The target is an SGNH/GDSL hydrolase family protein from Chitinophagia, and the stretch shown may be only one domain of it.

Target sequence: MKPYFFILFAFFVMACASPEDPTMDKQLWAFSPQNNQGNFDKALLPLLNNYQELLKGVAAADTAYIFNAAKTLIQLTDSFPAATITFKDSLLHEQVKQSLNNINAELQGLLAEQTLPALNMATHMVSIQFLNLLATVGYQEKNIYVFNVQDEKLEDGLIWFGWNKTATDPYHPSRKGEIVAQQLLQE

Starting binder, a 65-residue minibinder: MSDERERLRKLLQKAFRLAKERGKDRLDGDDIDEIERALGAPLDEQELRMAFLYLQIFAEAARRR

Predicted starting complex, target first:
């Protein structure tokens, strides 16, 4: 059994990747559908769509747009219909609730930021919180592509995710991001 | 609120540096102990999952740079 990291490497690192099956080498995390009915994935879609709106605001350097998108996301995390979602494992219900609270907390912090670099850092952290939630539940509604770009202040670089294989870098809109992970639909 | 956000940021930066410096794609118990000492408190389950996910994303990116 290969380590989880090696599944990702077809386009970026030629470790133990299958040379002719790009889907085997594109997955960052082990896919494990934890939601038998798919209703969680559909209920998440408004949050994910409004996360994309946050990215648009960041790409435009438009603080009013950024704050409006963040406020919408806060409302959606607060009103998420967790009680109508069925999970096989009751532990996942608590993990999902905690992840949504963590996303909410990052967005509240984002609303207090006063500079574009701080808003970029906050957006990076929101992206990571969303990815943690998606990995926890094994999201299956759409393909997810994760991008990384180098940053002068953060040695790790900044990340975001989206629906398409190519994306404008929201932190530096004249650049394109490099895909570093993905979660592809299994059907 | 600011302190909790700063703690998470420090956690992820430390995990990234350990992966890069030690050629690792996973944290072991000694790595976790070192991070906990640096942060001054034990990591909870969410923090550990976040660090492992971040390591998977950024350790791969770091190896290619």
């Amino acid at each position: 059994m290969k380590p989880y990291f090696f599944i990702l490497f077809a386009f970026f690192v030629m470790a133990c990747a299958s040379p002719e099956d790009p889907t085997m080498d594109k997955q960052l995390w082990a896919f494990s559908p934890q939601n038998n009915q798919g209703n969680f994935d559909k209920a998440l879609l408004p949050l994910l769509n409004n996360y994309q709106e946050l990215l648009k605001g960041v790409a435009a350097a438009d603080t009013a747009y950024i704050f409006n998108a963040a406020k919408t996301l806060i409302q959606l995390t607060d009103s998420f219909p967790a009680a109508t979602i069925t999970f096989k494992d009751s532990l996942l219900h608590e993990q999902v609730k905690q992840s949504l609270n963590n996303i909410n907390a990052e967005l509240q912090g984002l609303l207090a930021e006063q500079t574009l670099p701080a808003l970029n850092m906050a957006t990076h952290m929101v992206s990571i919180q969303f990815l943690n939630l998606l990995a926890t539940v094994g999201y299956q509604e759409k393909n997810i592509y994760v991008f990384n770009v180098q940053d002068e202040k953060l040695e790790d670089g900044l990340i975001w995710f989206g629906w398409n294989k190519t994306a404008t870098d929201p932190y530096h809109p004249s650049r394109k991001g490099e895909i570093v992970a993905q979660q592809l639909l299994q059907e | 609120m600011s302190d909790e956000r700063e703690r998470l940021r420090k956690l992820l930066q430390k995990a990234f540096r350990l992966a890069k410096e030690r050629g690792k794609d996973r944290l072991d118990g000694d790595d976790i102990d070192e991070i906990e000492r640096a942060l001054g408190a034990p990591l909870d389950e969410q923090e550990l999952r976040m660090a492992f996910l971040y390591l998977q994303i950024f350790a791969e990116a770091a190896r290619r740079r």

Nothing here was measured: the structures are modelled, and each effect on binding is a computational call that rests on how a structure prediction model scored the interface.

## Round 1: F to W at position 58

Position 58 is on the binder's helix 3. In the starting design, F58 packs against N148, D156 and I159 of the target. The substitution swaps one aromatic side chain for a larger one.

The F58W variant's predicted affinity probably rises above that of the starting design, by a clear but not dramatic margin. W58 keeps N148 and D156, and trades I159 for V180. A likely reason is that the broader ring system offers more surface to this mixed polar and greasy patch. F58W is carried forward, so the working design now has W58.

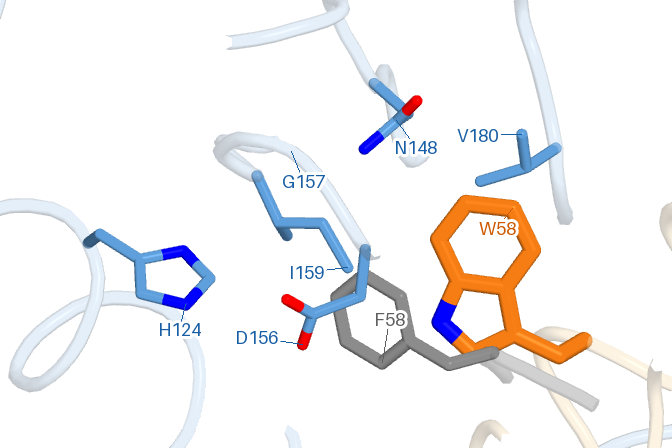
Close-up of F58W, with the old side chain in gray, the new one in orange and target residues in blue, including N148, D156, I159 and V180. Here and below, any dashes link polar atoms that lie close in one sampled model; the text goes by what most predictions agree on, which may be fewer bonds.

## Round 2: L to S at position 53, Y to H at position 54

These neighbors are both on helix 3. L53 packs on the target's W29, L131 and N132. Y54 packs on I128, D156 and I159, and also hydrogen-bonds to D156.

Predicted outcome of L53S with Y54H: the pair strongly destabilizes the complex with the target. The model can't place the new interface with any confidence, so there are no new contacts to read. The plausible reading is that small, polar S53 gives up greasy contact while H54 replaces a tyrosine that was doing two jobs, but the pair can't tell you which loss matters more. The working design keeps L53 and Y54.

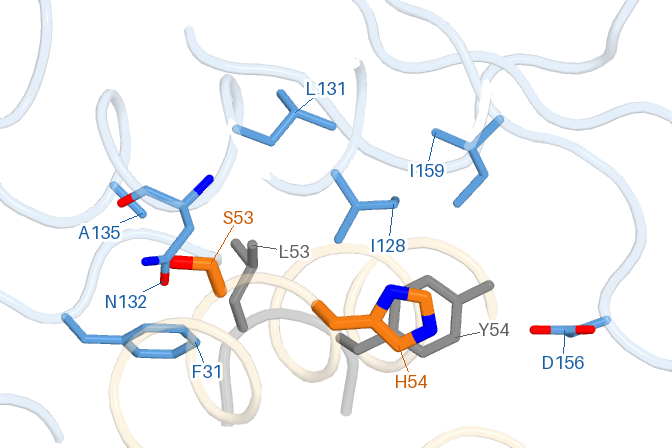
Close-up of L53S and Y54H, the variant laid onto the earlier design's pose, with target residues including I128, L131, N132, D156 and I159.

## Round 3: M to Q at position 50

M50 is one helical turn before Y54. It packs on the target's I128, Q129 and N132.

The predicted grip of the M50Q variant on the target loosens, and by a lot. Q50 still packs on N132 and gains a hydrogen bond to Q129, but its contact with I128 is gone. Elsewhere, E45 and Q46 lose their hydrogen bonds to Q95. Since this is a single substitution, the drop belongs to it: probably a polar side chain is a poor stand-in for a greasy one beside I128, even with a new hydrogen bond. M50 stays.

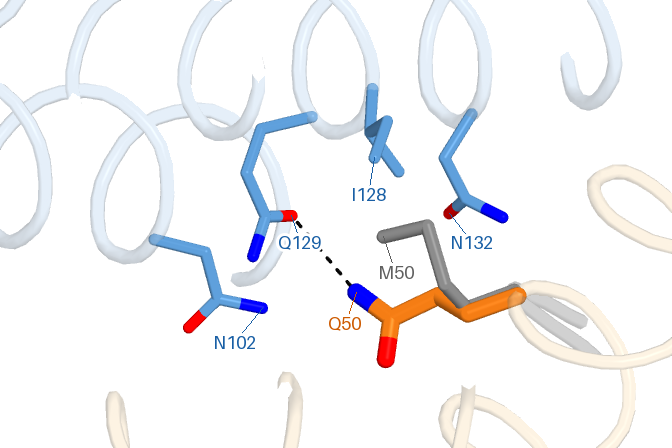
Close-up of M50Q, with target residues N102, I128, Q129 and N132.

## Round 4: E to D at position 45

E45 is near the start of helix 3, where it hydrogen-bonds to the target's Q95. Aspartate keeps the negative charge on a shorter side chain.

If E45D is introduced into the binder, predicted binding to the target will stay about the same. D45 has no steady contact with the target, the pose shifts, and Q46 lets go of Q95 and Q98, while E60 picks up V180. The shorter side chain probably can't reach Q95, and that hydrogen bond seems to be worth little here. With no gain to bank, the working design keeps E45.

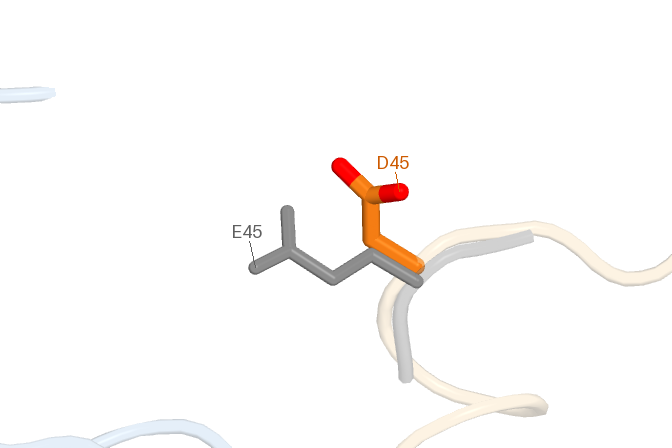
Close-up of E45D, the old binder laid onto the new pose, with no target residue close enough to be drawn.

## Round 5: L to F at position 12, R to Q at position 49

L12, on helix 1, packs on the target's M125 and I128. R49, on helix 3, packs on Q95 and hydrogen-bonds to it.

Computed for L12F with R49Q: much weaker binding to the target. That isn't obvious from the contacts. F12 touches the same two residues as L12 did, and Q49 forms hydrogen bonds to N132 and T136. E60 and R64 even gain contacts, although M50 loses I128. The contact list doesn't really explain a fall this large, and the pair leaves the blame unassigned. L12 and R49 both stay.

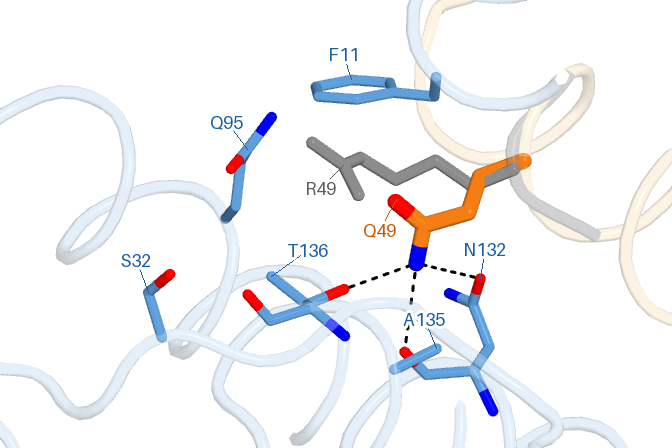
Close-up of R49Q, with target residues including Q95, N132, A135 and T136.

## Round 6: Y to L at position 54, E to D at position 60

Y54 is back, with its packing on I128, D156 and I159 and its hydrogen bond to D156. E60, further along helix 3, packs on the target's L28 and A181.

The complex formed by the target and the binder bearing Y54L and E60D is likely much looser than with the working design. L54 keeps only I128, D60 just grazes V180, and the pose shifts. Leucine is greasy but has no hydroxyl, so it can't replace the hydrogen bond to D156, which may be part of the cost. The shortened acid at position 60 could contribute too. Neither substitution is kept.

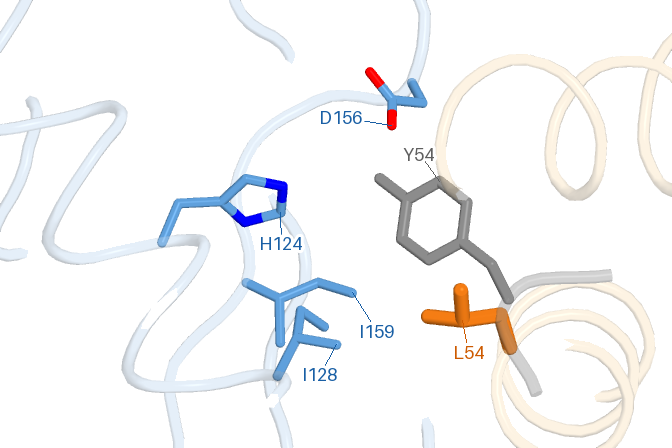
Close-up of Y54L, with target residues H124, I128, D156 and I159.

## Round 7: L to M at position 53

This time position 53 changes alone. L53 packs on the target's W29, L131 and N132, and methionine is a longer, more flexible greasy side chain.

The L53M variant's predicted affinity probably stays level with that of the working design. M53 holds W29 and L131 and swaps N132 for A135. The pose shifts, and R5 and Q46 each lose a contact. One greasy side chain seems able to do the other's work here. The working design keeps L53.

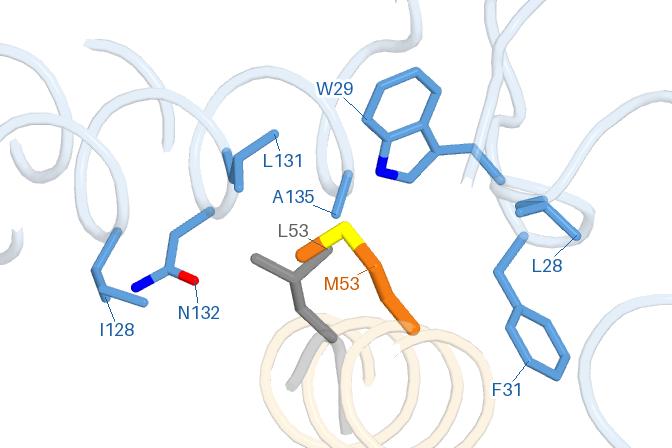
Close-up of L53M, with target residues including W29, L131, N132 and A135.

## Round 8: L to A at position 53, I to Y at position 57

L53 has the contacts just described. I57, one turn later on helix 3, packs on the target's V180 and A181.

Predicted outcome of L53A with I57Y: a large destabilization of the complex with the target. Again there is no trustworthy placement of the new side chains. Alanine is probably too short to fill the space L53 occupied, and tyrosine may be too bulky for I57's spot, but the two can't be separated. L53 and I57 both stay.

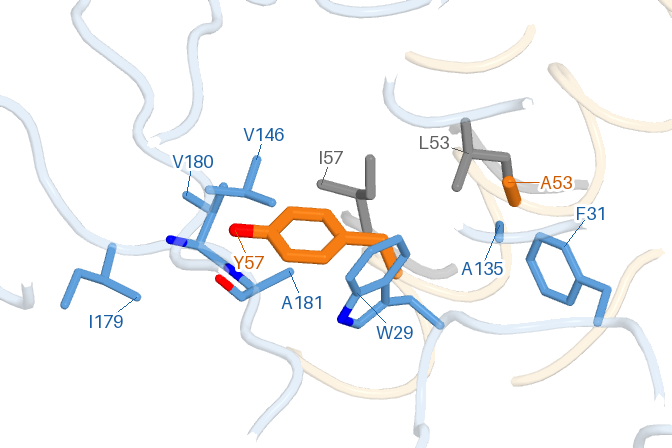
Close-up of L53A and I57Y, the variant laid onto the earlier design's pose, with target residues including W29, V146, V180 and A181.

## Round 9: Q to N at position 13, F to N at position 16

Both positions are on helix 1. Q13 only grazes the target's L154, E155 and D156, while F16 packs firmly on E155 and D156.

The predicted grip of the Q13N and F16N variant on the target loosens severely. N13 has no steady contact. N16 packs on D156 and hydrogen-bonds to it, but loses E155. K20 gains a salt bridge with D156, yet that doesn't rescue the prediction. Losing the aromatic ring at 16 is the likelier problem, given how little Q13 was touching, though the pair doesn't prove it. Q13 and F16 stay.

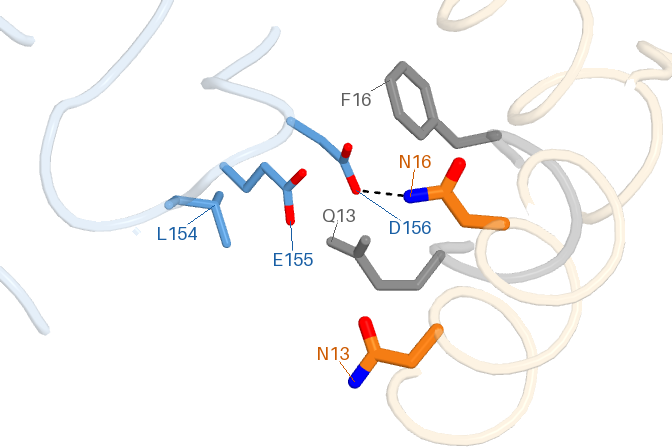
Close-up of Q13N and F16N, with target residues L154, E155 and D156.

## Round 10: Q to N at position 46, L to M at position 53

Q46, on helix 3, packs on the target's Q98 and hydrogen-bonds to S99, N132 and the backbone of Q95. L53 packs on W29, L131 and N132, as before.

If Q46N and L53M are introduced together into the binder, predicted binding to the target will improve, again by a clear margin. N46 keeps Q98 and the hydrogen bond to N132 but drops the others. M53 now touches W29, L131, N132 and A135. The pose shifts, Q13 packs on E155, and E60 hydrogen-bonds to the backbone of Q182. L53M alone was level, so the gain seems to need N46, but Q46N was never tried alone. Both substitutions are carried forward, joining W58.

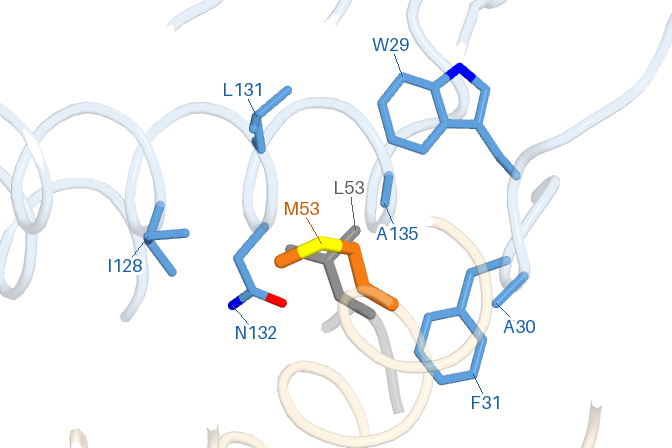
Close-up of L53M, with target residues including W29, L131, N132 and A135.

## Round 11: F to I at position 52

F52, on helix 3, packs on a single target residue, F31.

Computed for F52I: essentially unaltered binding to the target. I52 still packs on F31, while Y54 gains I159 and I57 loses V180. This contact probably asks only for something greasy, not specifically for a ring. F52 stays.

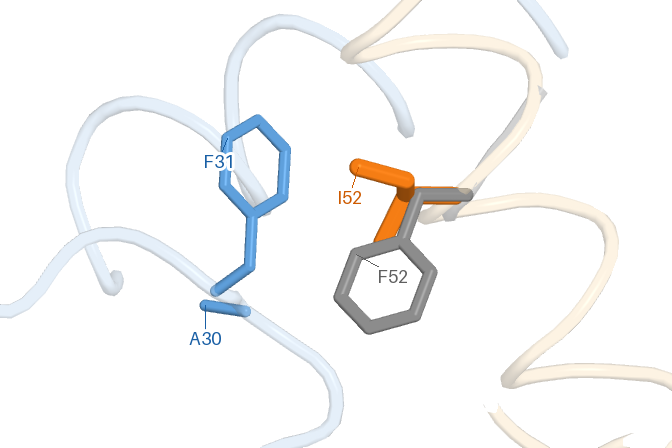
Close-up of F52I, with target residues A30 and F31.

## Round 12: F to Y at position 16

F16 packs on the target's E155 and D156. Tyrosine keeps the ring and adds a hydroxyl.

The complex formed by the target and the binder bearing F16Y is likely no different from the one with the working design. Y16 packs on the same two residues, and only Q13's contact with E155 goes missing. The ring is preserved, which probably explains the tie. F16 stays.

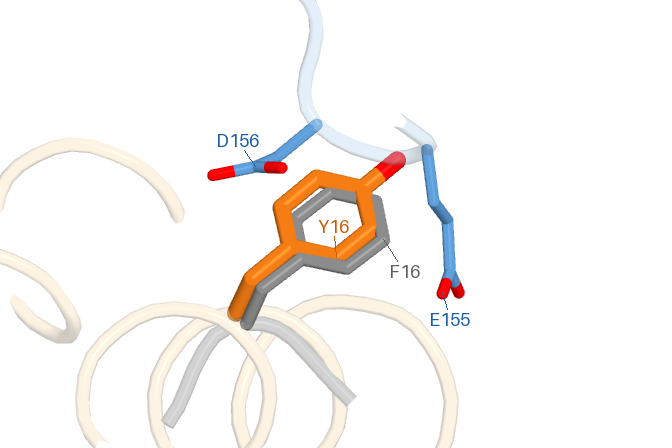
Close-up of F16Y, with target residues E155 and D156.

## Round 13: M to T at position 53, Y to I at position 54

M53 packs on the target's W29, L131, N132 and A135. Y54 packs on I128 and D156 and hydrogen-bonds to D156.

The predicted affinity of the M53T and Y54I variant probably sinks far below that of the working design. T53 keeps A135 and hydrogen-bonds to N132, but loses W29 and L131. I54 keeps only I128. The pose shifts, and I57 and E60 lose contacts as well. Two side chains with less reach are the probable cause, with no way to split the damage between them. M53 and Y54 stay.

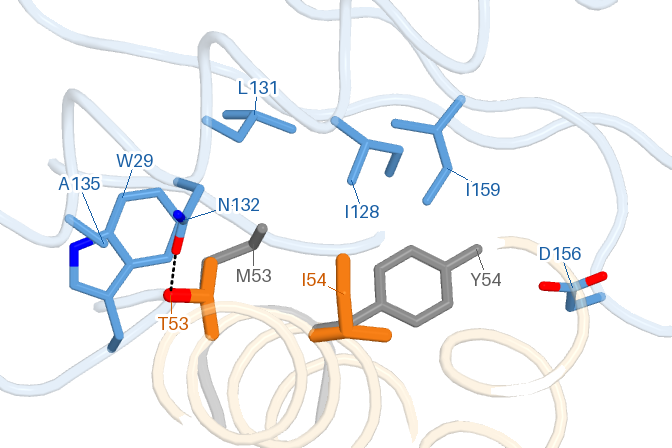
Close-up of M53T and Y54I, with target residues including W29, I128, L131, A135 and D156.

## Round 14: Q to Y at position 56, E to K at position 60

Q56 barely reaches the target's L28. E60 packs on A181 and hydrogen-bonds to the backbone of Q182.

Predicted outcome of Q56Y with E60K: the pair destabilizes the complex with the target, plainly but less drastically than the worst cases above. Y56 packs on L28 and hydrogen-bonds to the backbone of Q27, and K60 packs on D25. In exchange, E60's contacts vanish, A61 loses its backbone hydrogen bond with V180, and R64 ends up near K26, a like charge. The new contacts probably don't repay what is lost along the strand at 180 to 182. Q56 and E60 stay.

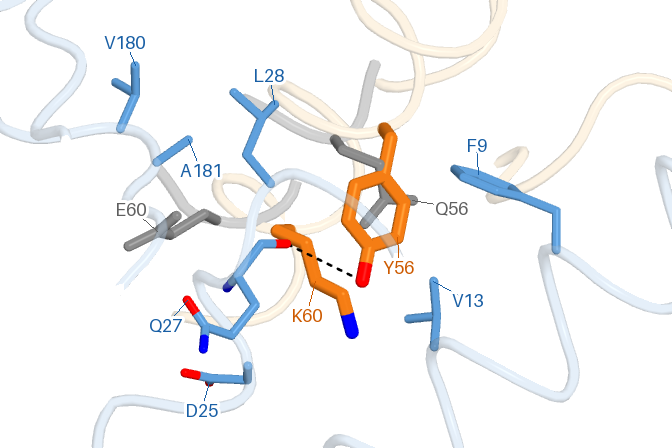
Close-up of Q56Y and E60K, with target residues including D25, Q27, L28, V180 and A181.

## Round 15: F to L at position 16

F16 packs on the target's E155 and D156. Leucine keeps the greasy character but not the ring.

The predicted grip of the F16L variant on the target loosens dramatically. The model no longer places the interface with confidence, so no new contacts can be read. Set beside the tie with tyrosine, this suggests that the aromatic ring matters here, not greasiness alone. F16 stays.

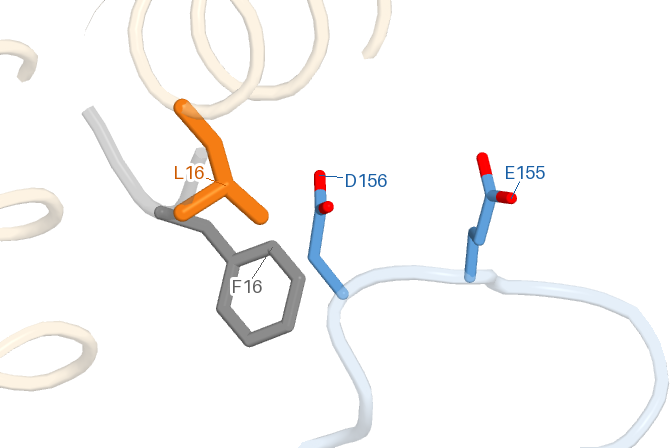
Close-up of F16L, with target residues E155 and D156.

## Where the design ends up

The best design overall is the one from round 10, carrying Q46N, L53M and F58W. It is predicted to bind far better than the starting design.

Final binder: MSDERERLRKLLQKAFRLAKERGKDRLDGDDIDEIERALGAPLDENELRMAFMYLQIWAEAARRR

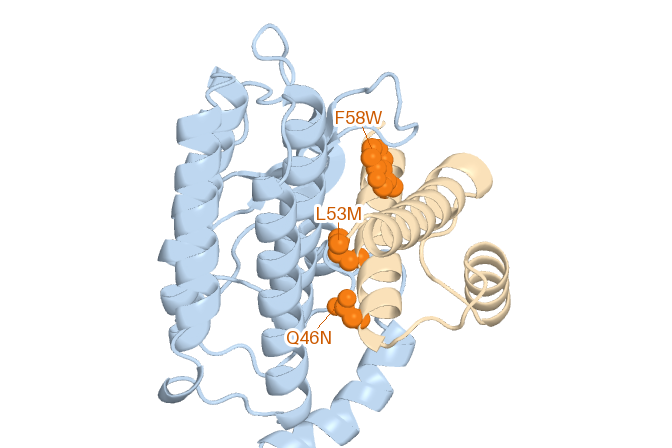
The whole final complex, with the target in pale blue, the binder in pale orange and the side chains that differ from the start as orange spheres.

## What this target wants from a binder

The predictions favor a greasy stripe along helix 3, flanked by aromatics. At position 50, keep methionine against I128 and N132; glutamine alone cost a great deal. At 53, use a long greasy side chain, leucine or methionine, to reach W29 and L131. Serine, alanine and threonine all came with large losses, though always alongside a second substitution.

Near the target's E155 and D156, the predictions favor rings. Position 16 accepts phenylalanine or tyrosine but not leucine. At 54, tyrosine both packs and hydrogen-bonds to D156; histidine, leucine and isoleucine all went with steep drops, again only in pairs. At 58, tryptophan is favored over phenylalanine.

By the strand at 180 to 182, keeping I57 and E60 looks prudent, although their replacements were never tested alone. Asparagine at 46 is favored together with M53. Positions 45 and 52 are more forgiving, at least for the mild swaps tried. R5 and R17 form modelled salt bridges with the target's E106, E113 and E155, so basic side chains make sense there, but no substitution tested them.

Above all, avoid trading greasy or aromatic contact for a new hydrogen bond: Q50, N16 and T53 each gained one, and each of those variants was still predicted to bind much more weakly.